Student: An arginine sits in a loop at this site on the target, a DUF6916 domain-containing protein from Undibacterium, and an antibody Fv is modelled against it.

The target sequence is: MNLSAELFQDHLQTSFFIPVQPEEKLELTLNAIQIRPEDQSPYHQFSLFFLCSDELQLQQGSYLLQHSNLPDMQLFLVPVANSGQTYTYQASFTIEKSQLG

The starting Fv is: VH: QVQLQQPGTDLVKPGASVKLSCKASGYSFTYLDMHWVKQRPGQGLEWIGNIDPEDDSVNQNEKFKNKATLTVDKSSSTAYMHLSSLTSEDSAVYYCAILVIGEDYWGQGTTLTVSS VL: DIVMTQSQKFMSTSVGDRVSVTCKASQNIGNLLAWYQQKPGQSPKALIYSASKRYSGVPDRFTGSGSGTDFTLTISDVQSEDLTEYFCEQFNEYPITFGGGTKLEIK

The two are predicted to dock like this:
């Protein structure tokens, strides 16, 4: 599967899940996408921002994310905001355009 | 909650320079590009450029390359736009903005008046 | 630079009507288009992203459509608060560019 900002645009405001136990999952909502427009670079660059309203704060690291309409994916998440009991996590992508096919 | 605070007005003389500020709060300042947008009275919006606070890289509309200089101060979470050699054509409202798909944040705008 | 053209600067309408605001891009931008509303003295407010998707909290009467070069914002059942200005914006490539705006006025 080719990862691109276009893939995620159709899934804004939908839930992604990180398995934390065999029957439990941490729920993240895809809240926003920052796209770097075409700049003659060979790279497609974008960031995803996920909201999580759980008391657990994820450490920076790689996590398995699951979605009902997308294949499982490993994303590197960085905590970038905290507003009360809501945390925001960023996943950033730099993908060589030639590899998008 | 994300907030972008801008001074409401600034009055300057032709030929002078001004440094407009935009103080960000409610998020980690270095992870979102800061955009600047100009709106002259009764006219549309013009994108001036953006700056990545993480590495200070700038993408700028060529139209403004010799007019506007974008900088950030990470320690104060403040973005700045320096406007030089001011003329009456620079009289406008200037917005700072976070422009992301799914969630936009705009400052209230600074009204700049260039008058003798 | 990609030129975004809103050919109608002013449109007259009445409360309860259906109105369509158009925006044309000078080259193919796929669906990388947003629609904004701006009331006098206020900052722009985003209505539509990715050409057709509503931001949270935006009423169902606002509908975006189109792709490529031709885009439409349709307001069904126009309300008095909708009688203001609308801009399109492309972010397919730098520089980011806006349409010139379309102001809806009471007929």
């Amino acid at each position: 599967m080719n990862l691109s900002a276009e893939l995620f645009q159709d899934h804004l405001q939908t839930s992604f899940f990180i398995p934390v136990q065999p029957e439990e999952k941490l729920e993240l909502t895809l809240n926003a996408i920052q796209i770097r427009p075409e700049d003659q670079s060979p790279y497609h660059q974008f960031s995803l921002f996920f909201l999580c309203s759980d008391e657990l704060q994820l450490q920076q690291g790689s996590y398995l994310l699951q979605h009902s309409n997308l294949p499982d994916m490993q994303l590197f998440l960085v905590p970038v905001a905290n507003s009360g009991q809501t945390y925001t996590y960023q996943a950033s992508f730099t993908i060589e355009k030639s590899q998008l096919g | 909650q994300v907030q972008l605070q801008q001074p409401g007005t600034d009055l300057v003389k032709p030929g002078a320079s001004v440094k407009l500020s935009c103080k960000a709060s409610g998020y980690s300042f270095t992870y979102l590009d800061m955009h600047w947008v100009k709106q002259r009275p009764g006219q549309g919006l013009e994108w001036i450029g953006n700056i990545d606070p993480e590495d200070d890289s700038v993408n700028q509309n060529e139209k403004f390359k010799n007019k506007a200089t974008l900088t950030v101060d990470k320690s104060s979470s403040t973005a700045y736009m320096h406007l030089s050699s001011l003329t009456s054509e620079d009289s406008a409202v200037y917005y700072c903005a976070i422009l992301v798909i799914g969630e936009d944040y705009w400052g209230q705008g600074t009204t700049l008046t260039v008058s003798s | 630079d990609i030129v975004m053209t809103q050919s109608q600067k002013f449109m007259s309408t009445s409360v309860g009507d259906r109105v369509s605001v158009t925006c044309k891009a000078s080259q193919n931008i796929g669906n990388l288009l947003a629609w904004y509303q701006q009331k006098p003295g206020q900052s722009p407010k985003a209505l539509i992203y990715s050409a057709s998707k509503r931001y949270s909290g935006v009423p169902d009467r606002f509908t975006g459509s189109g792709s490529g070069t031709d885009f439409t914002l349709t307001i069904s059942d126009v309300q008095s608060e909708d009688l203001t200005e609308y801009f399109c914006e492309q972010f397919n490539e730098y520089p980011i560019t806006f349409g010139g705006g379309t102001k809806l006025e009471i007929k």

Numbering runs sequentially along each chain, so that arginine is target R36. What surrounds it?

Tutor: In the starting model, VH D33 and D52 form salt bridges with it. The VH loops also meet target strands around Q34, F49 and V80, while VL reaches target Q9, D10, L12, P37 and E38. The structures and the direction of every binding change are computed, with no measurement to confirm them. Each mutant is compared with the template, the best design up to that point.

Student: What does VH S28N do in CDR-H1?

Tutor: Predicted binding is about unchanged, so the template stays. Serine rests against target V80 and shares a backbone-to-backbone hydrogen bond with it. Asparagine instead bonds to the V80 backbone through its side chain, and VH Y31 loses touch with target Q90. The exchange seems roughly even.

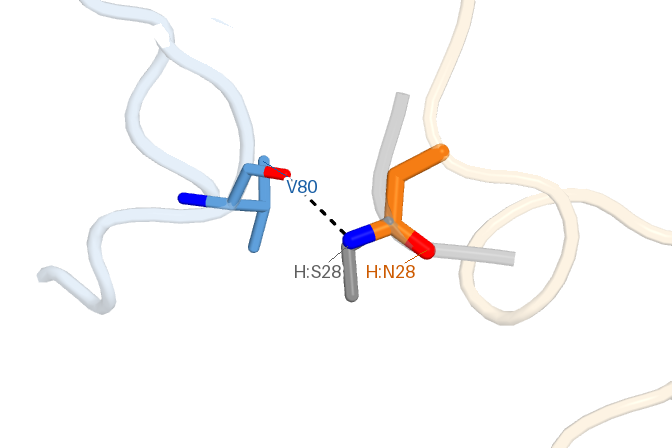
VH S28N is shown beside target V80, with the old side chain in gray, the new one in orange and the target in blue. Here and below, any dashes link polar atoms that lie close in one sampled model; a bond that most other predictions lack is treated as absent in the text.

Student: And VH Y31F, in the same loop?

Tutor: The prediction is level with the template. Tyrosine lies against target V80 and Q90, while phenylalanine keeps only V80. The hydroxyl and the Q90 contact apparently add little.

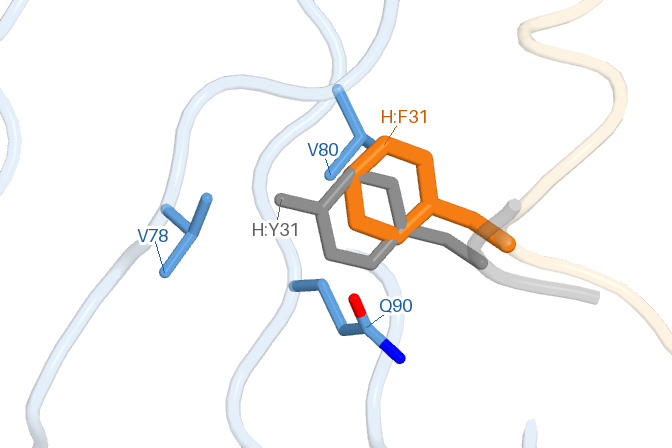
VH Y31F is shown with target V78, V80 and Q90.

Student: What about VH I101K in CDR-H3 together with VL E93R in CDR-L3?

Tutor: The pair makes no appreciable predicted difference and is not kept. Lysine preserves the isoleucine's backbone hydrogen bond to target I33 and its contacts with I33 and I35, but loses Q9. Arginine touches target E38, as glutamate does. Elsewhere, VH L32 gains target Q34, and VL K53 shifts its packing from target D10 to Q9. Both swaps could be neutral, or they could cancel.

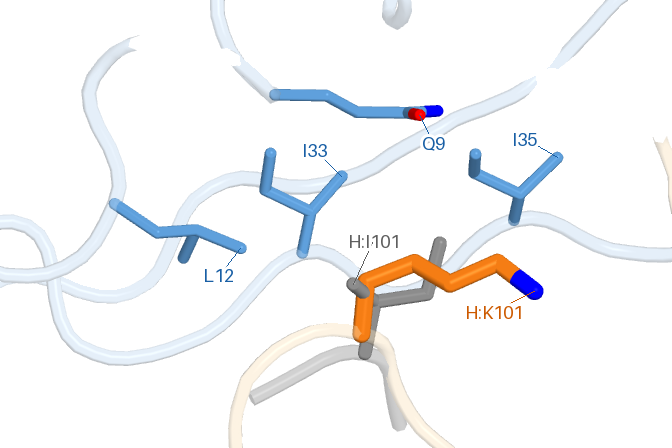
VH I101K is shown with target Q9, L12, I33 and I35.

Student: How does VH S28K with VH D33R fare?

Tutor: It is expected to be a much weaker binder. The model finds no reliable placement for it, so the new contacts are unknown. In the template, VH S28 meets target V80, and VH D33 contacts target Q34 and pairs with R36. Putting arginine opposite arginine plausibly turns attraction into repulsion, though the lysine may contribute too.

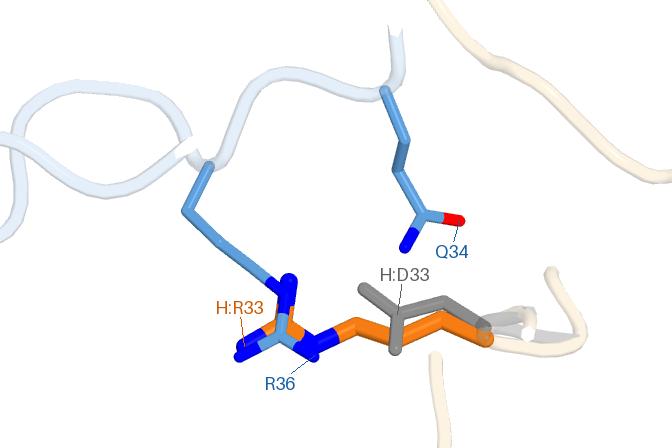
VH D33R is shown with target Q34 and R36, the mutant laid onto the template's pose.

Student: What happens with VH S28T?

Tutor: It comes out behind in the prediction. Threonine trades serine's packing and backbone-to-backbone bond with target V80 for a side-chain bond to that backbone. VH D33 also loses its packing against target Q34, and VL K53 against target D10. Asparagine makes the same local trade at no cost, so that trade alone does not explain the drop.

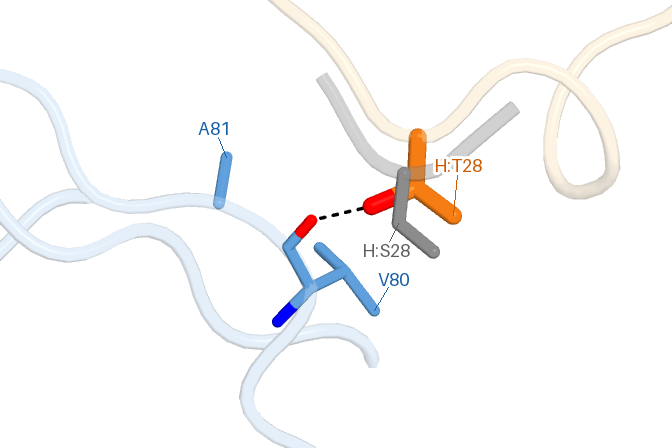
VH S28T is shown with target V80 and A81.

Student: And VH Y31V?

Tutor: The predicted effect is positive, and this mutant becomes the template. Where tyrosine touches target V80 and Q90, valine touches V80 and F49. The gain comes even though VH S28 loses packing with V80, and VL K53 with target D10. Since phenylalanine changes little, I infer that a compact, branched side chain fits this hydrophobic patch better than a ring.

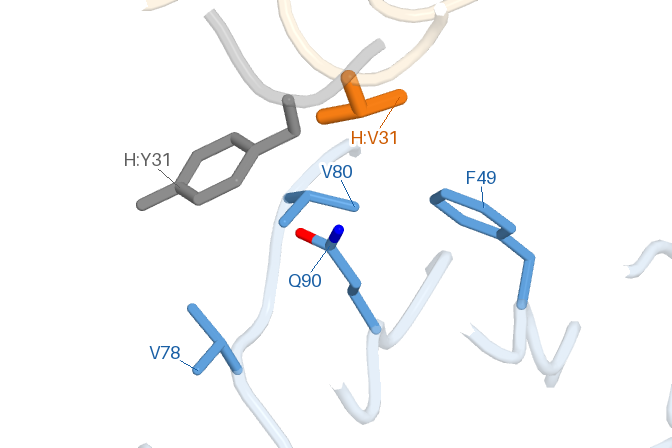
VH Y31V is shown with target F49, V78, V80 and Q90.

Student: What does its neighbor do when swapped, in VH L32D?

Tutor: That mutant falls far behind in the prediction, with no dependable bound arrangement. Leucine lies against target Q34 and F49. Aspartate would bring a charge to the phenyl ring, probably giving up water without finding a partner.

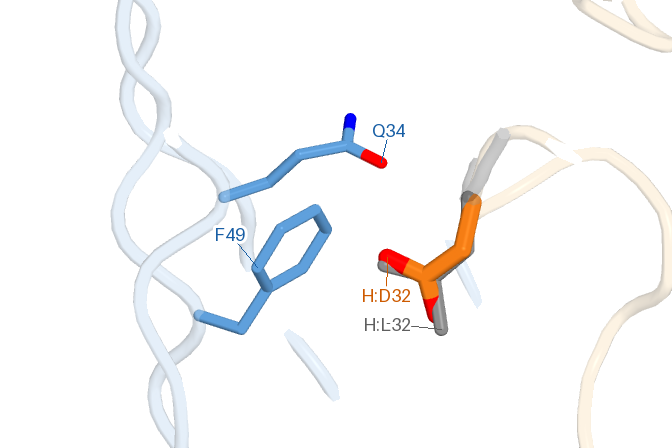
VH L32D is shown with target Q34 and F49, the mutant laid onto the template's pose.

Student: How about VL Y94D in CDR-L3?

Tutor: The predicted effect is strongly negative. Tyrosine leans on target P37 and makes a backbone hydrogen bond with E38. Aspartate keeps the bond but loses the proline. Aromatic rings pack well against proline, so that loss is a likely cause, and an acid near target E38 and D39 may add repulsion.

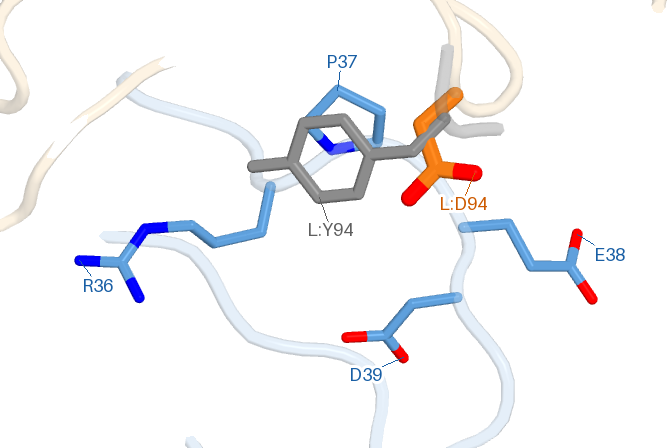
VL Y94D is shown with target R36, P37, E38 and D39.

Student: What of VH D33T combined with VH I101T?

Tutor: Much weaker binding is expected, and the complex cannot be modelled with confidence. Threonine lacks the charge that VH D33 offers target R36. It is also smaller and more polar than VH I101, which in this template spans target Q9, L12, I33 and I35. Either swap could be responsible.

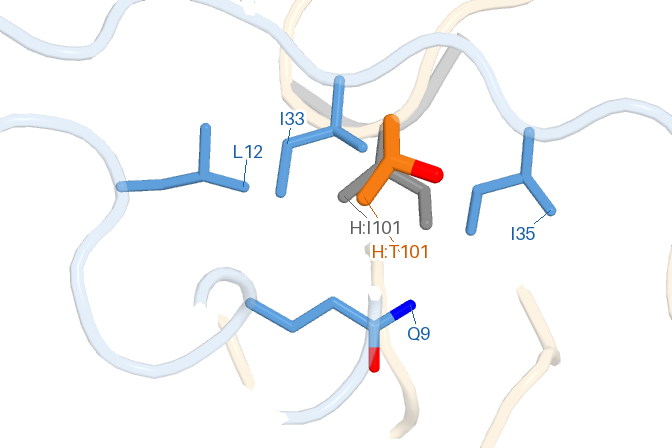
VH I101T is shown with target Q9, L12, I33 and I35.

Student: And VH D33S alone?

Tutor: It comes out far behind in the prediction. Serine retains the backbone hydrogen bond to target Q34, but loses the packing there and the salt bridge to R36. VH D52 loses its bridge to R36 as well. The arginine picks up a hydrogen bond from VH N59 and contact with VL Y94, yet these neutral partners seem poor substitutes for the acids.

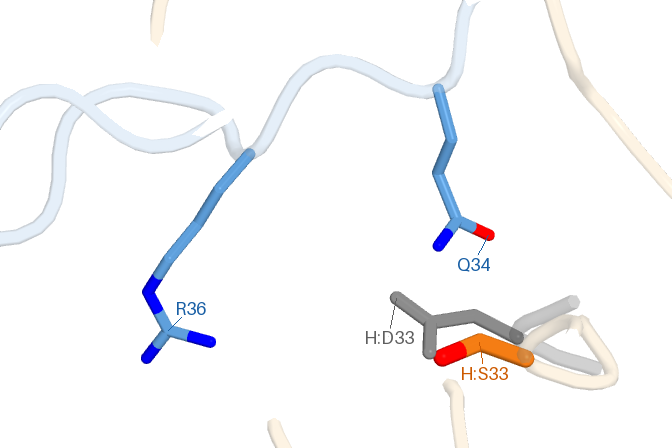
VH D33S is shown with target Q34 and R36.

Student: What about the framework swap VL Y49L with VL Y94S?

Tutor: This is expected to be a far weaker binder. VL Y49 touches target L12, whereas leucine makes no lasting contact. Serine at VL 94 keeps the backbone bond to target E38 but loses P37. That echoes the aspartate mutant, although the cost cannot be divided between these swaps.

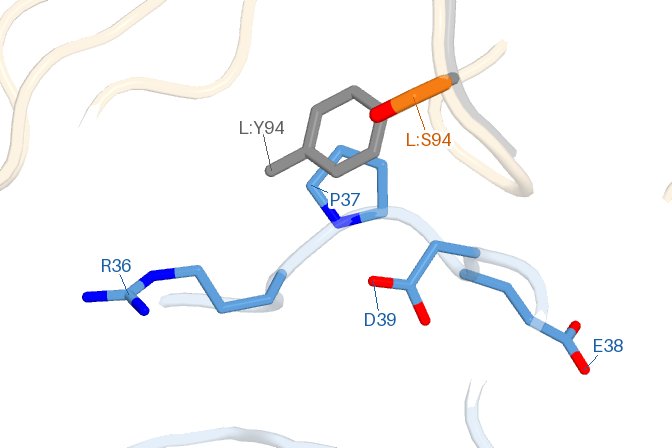
VL Y94S is shown with target R36, P37, E38 and D39.

Student: How does VL Y94R do?

Tutor: The predicted effect is negative, though milder than with aspartate. Arginine gains a salt bridge to target D39, and VL K53 regains packing with target D10, but tyrosine's P37 contact and backbone bond to E38 both go. A complementary charge apparently does not make up for the ring.

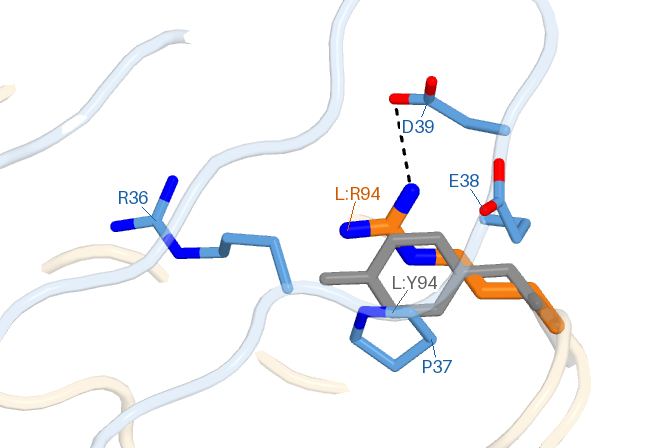
VL Y94R is shown with target R36, P37, E38 and D39.

Student: And next door, VL E93K?

Tutor: It comes out ahead in the prediction and becomes the template, joining VH V31. Both side chains touch target E38, and VL K53 recovers its packing with target D10. No new salt bridge appears, so the benefit may come from replacing a negative charge with a positive one beside an acidic loop. The earlier arginine here comes with VH I101K, which could mask a similar gain.

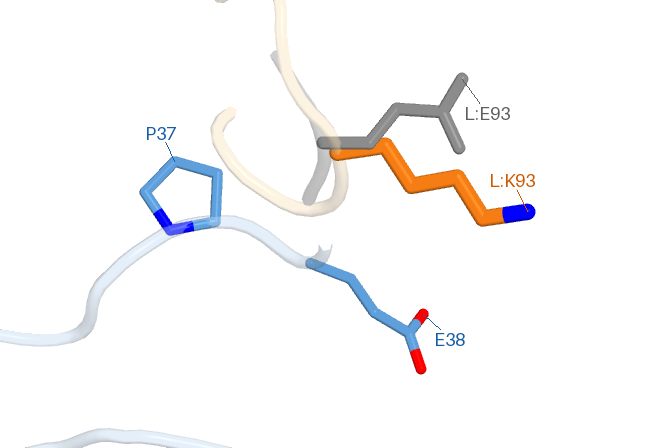
VL E93K is shown with target P37 and E38.

Student: What does VH D33L give?

Tutor: Predicted binding is much weaker. Leucine keeps the backbone bond and packing with target Q34, but cannot form a salt bridge with R36. Other contacts shuffle: VH Q1 and V31 gain backbone bonds to target S83 and Q34, while VH I101 and E103 lose packing with target I33 and A32. Serine and leucine both lose heavily here, which points to the missing charge.

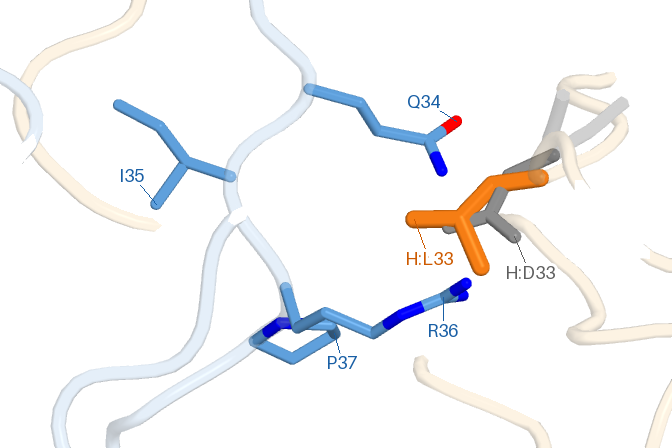
VH D33L is shown with target Q34, I35, R36 and P37.

Student: What about VL N31L in CDR-L1?

Tutor: It is expected to be a weaker binder. Asparagine only grazes target Q9, and leucine has no persistent contact with the target. So small a change does not really account for the result.

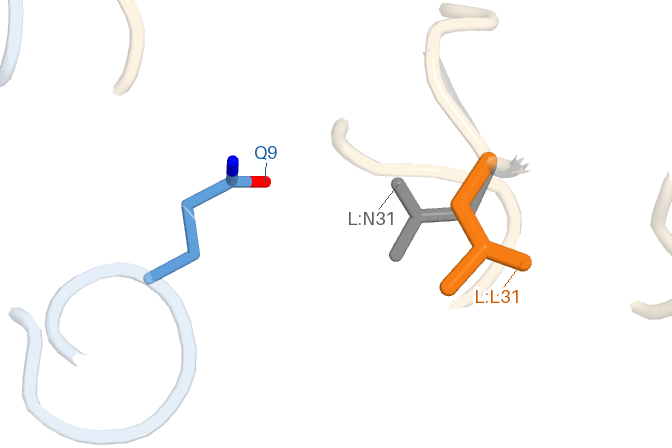
VL N31L is shown with target Q9.

Student: And VH S28V together with VH V100L in CDR-H3?

Tutor: The pair is expected to give a stronger binder, and both swaps enter the template. Valine at VH 28 stays against target V80, with a backbone-to-backbone bond replacing the side-chain bond serine makes in the preceding template. Leucine at VH 100 adds target A32 to the valine's I33 and Q34. VL F91 gains target R36 and P37, and VH V31 bonds to Q34, while VH V31, D33 and I101 lose packing with target F49, Q34 and I33, respectively. Fuller hydrophobic coverage may explain the gain, but neither swap can be credited alone.

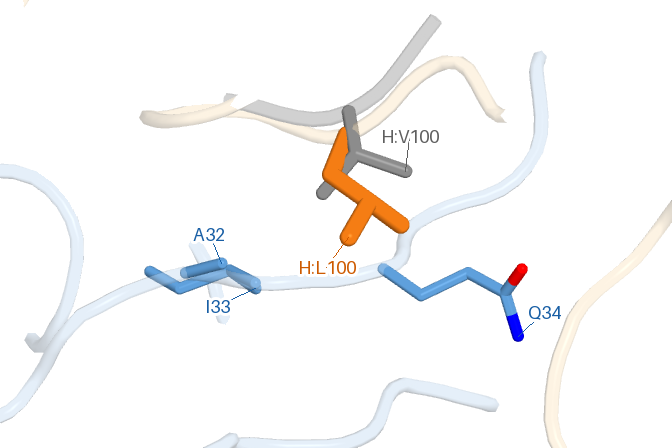
VH V100L is shown with target A32, I33 and Q34.

Student: What does VH V28T do from there?

Tutor: The predicted effect is neutral, so valine stays. Threonine has a similar shape, keeps valine's contacts with target V80 and adds a side-chain bond to its backbone. VH I101 also regains target I33. Threonine trails serine in the starting design but matches valine here, so this position's preference may depend on its surroundings.

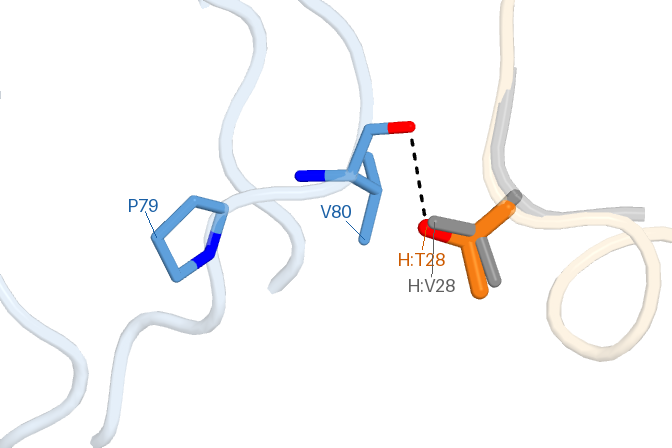
VH V28T is shown with target P79 and V80.

Student: And VL N92Y in CDR-L3?

Tutor: It ties with the template in the prediction and is not adopted. Both residues bond to target E38 backbone to backbone, and VH I101 picks up target I33. The ring finds no partner, suggesting that this position works through its main chain.

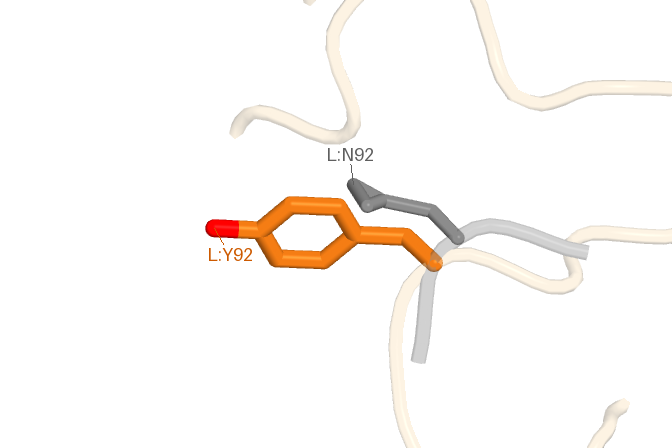
VL N92Y is shown, with no target residue close enough to be drawn.

Student: Which design is best overall?

Tutor: The one carrying VH S28V, Y31V and V100L with VL E93K. It is expected to be a far stronger binder than the start, and its interface is modelled with confidence.

Its sequence is: VH: QVQLQQPGTDLVKPGASVKLSCKASGYVFTVLDMHWVKQRPGQGLEWIGNIDPEDDSVNQNEKFKNKATLTVDKSSSTAYMHLSSLTSEDSAVYYCAILLIGEDYWGQGTTLTVSS VL: DIVMTQSQKFMSTSVGDRVSVTCKASQNIGNLLAWYQQKPGQSPKALIYSASKRYSGVPDRFTGSGSGTDFTLTISDVQSEDLTEYFCEQFNKYPITFGGGTKLEIK

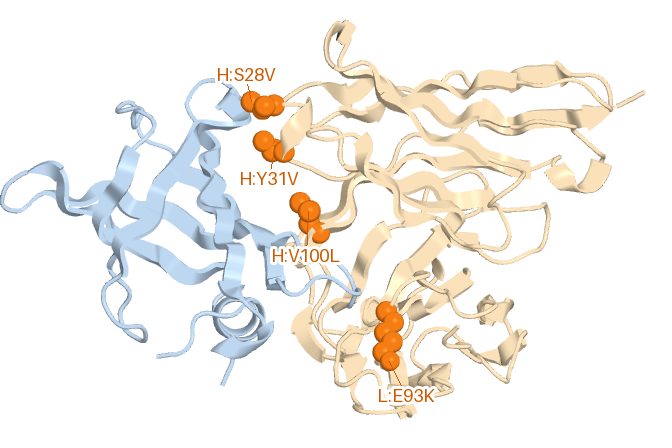
The final complex shows the target in pale blue and the binder in pale orange, with side chains that differ from the start as orange spheres.

Student: So what does this target want from a binder?

Tutor: The predictions favor acids facing target R36, above all aspartate at VH 33, accompanied by VH D52. They favor hydrophobic side chains along the strands: valine at VH 31 by target V80, leucine at VH 32 against F49, and leucine at VH 100, a preference seen only alongside valine at VH 28. VH I101 holds a backbone bond to target I33, though its side chain is never swapped alone.

At the target's P37 to D39 loop, they favor tyrosine at VL 94 and lysine over glutamate at VL 93, even though that lysine has no steady contact in the final model. VL 92 tolerates a ring, and VH 28 accepts valine or threonine in the final setting. They argue against removing the charge at VH 33, placing an acid at VH 32, trading the ring at VL 94 for a charge, or putting leucine at VL 31.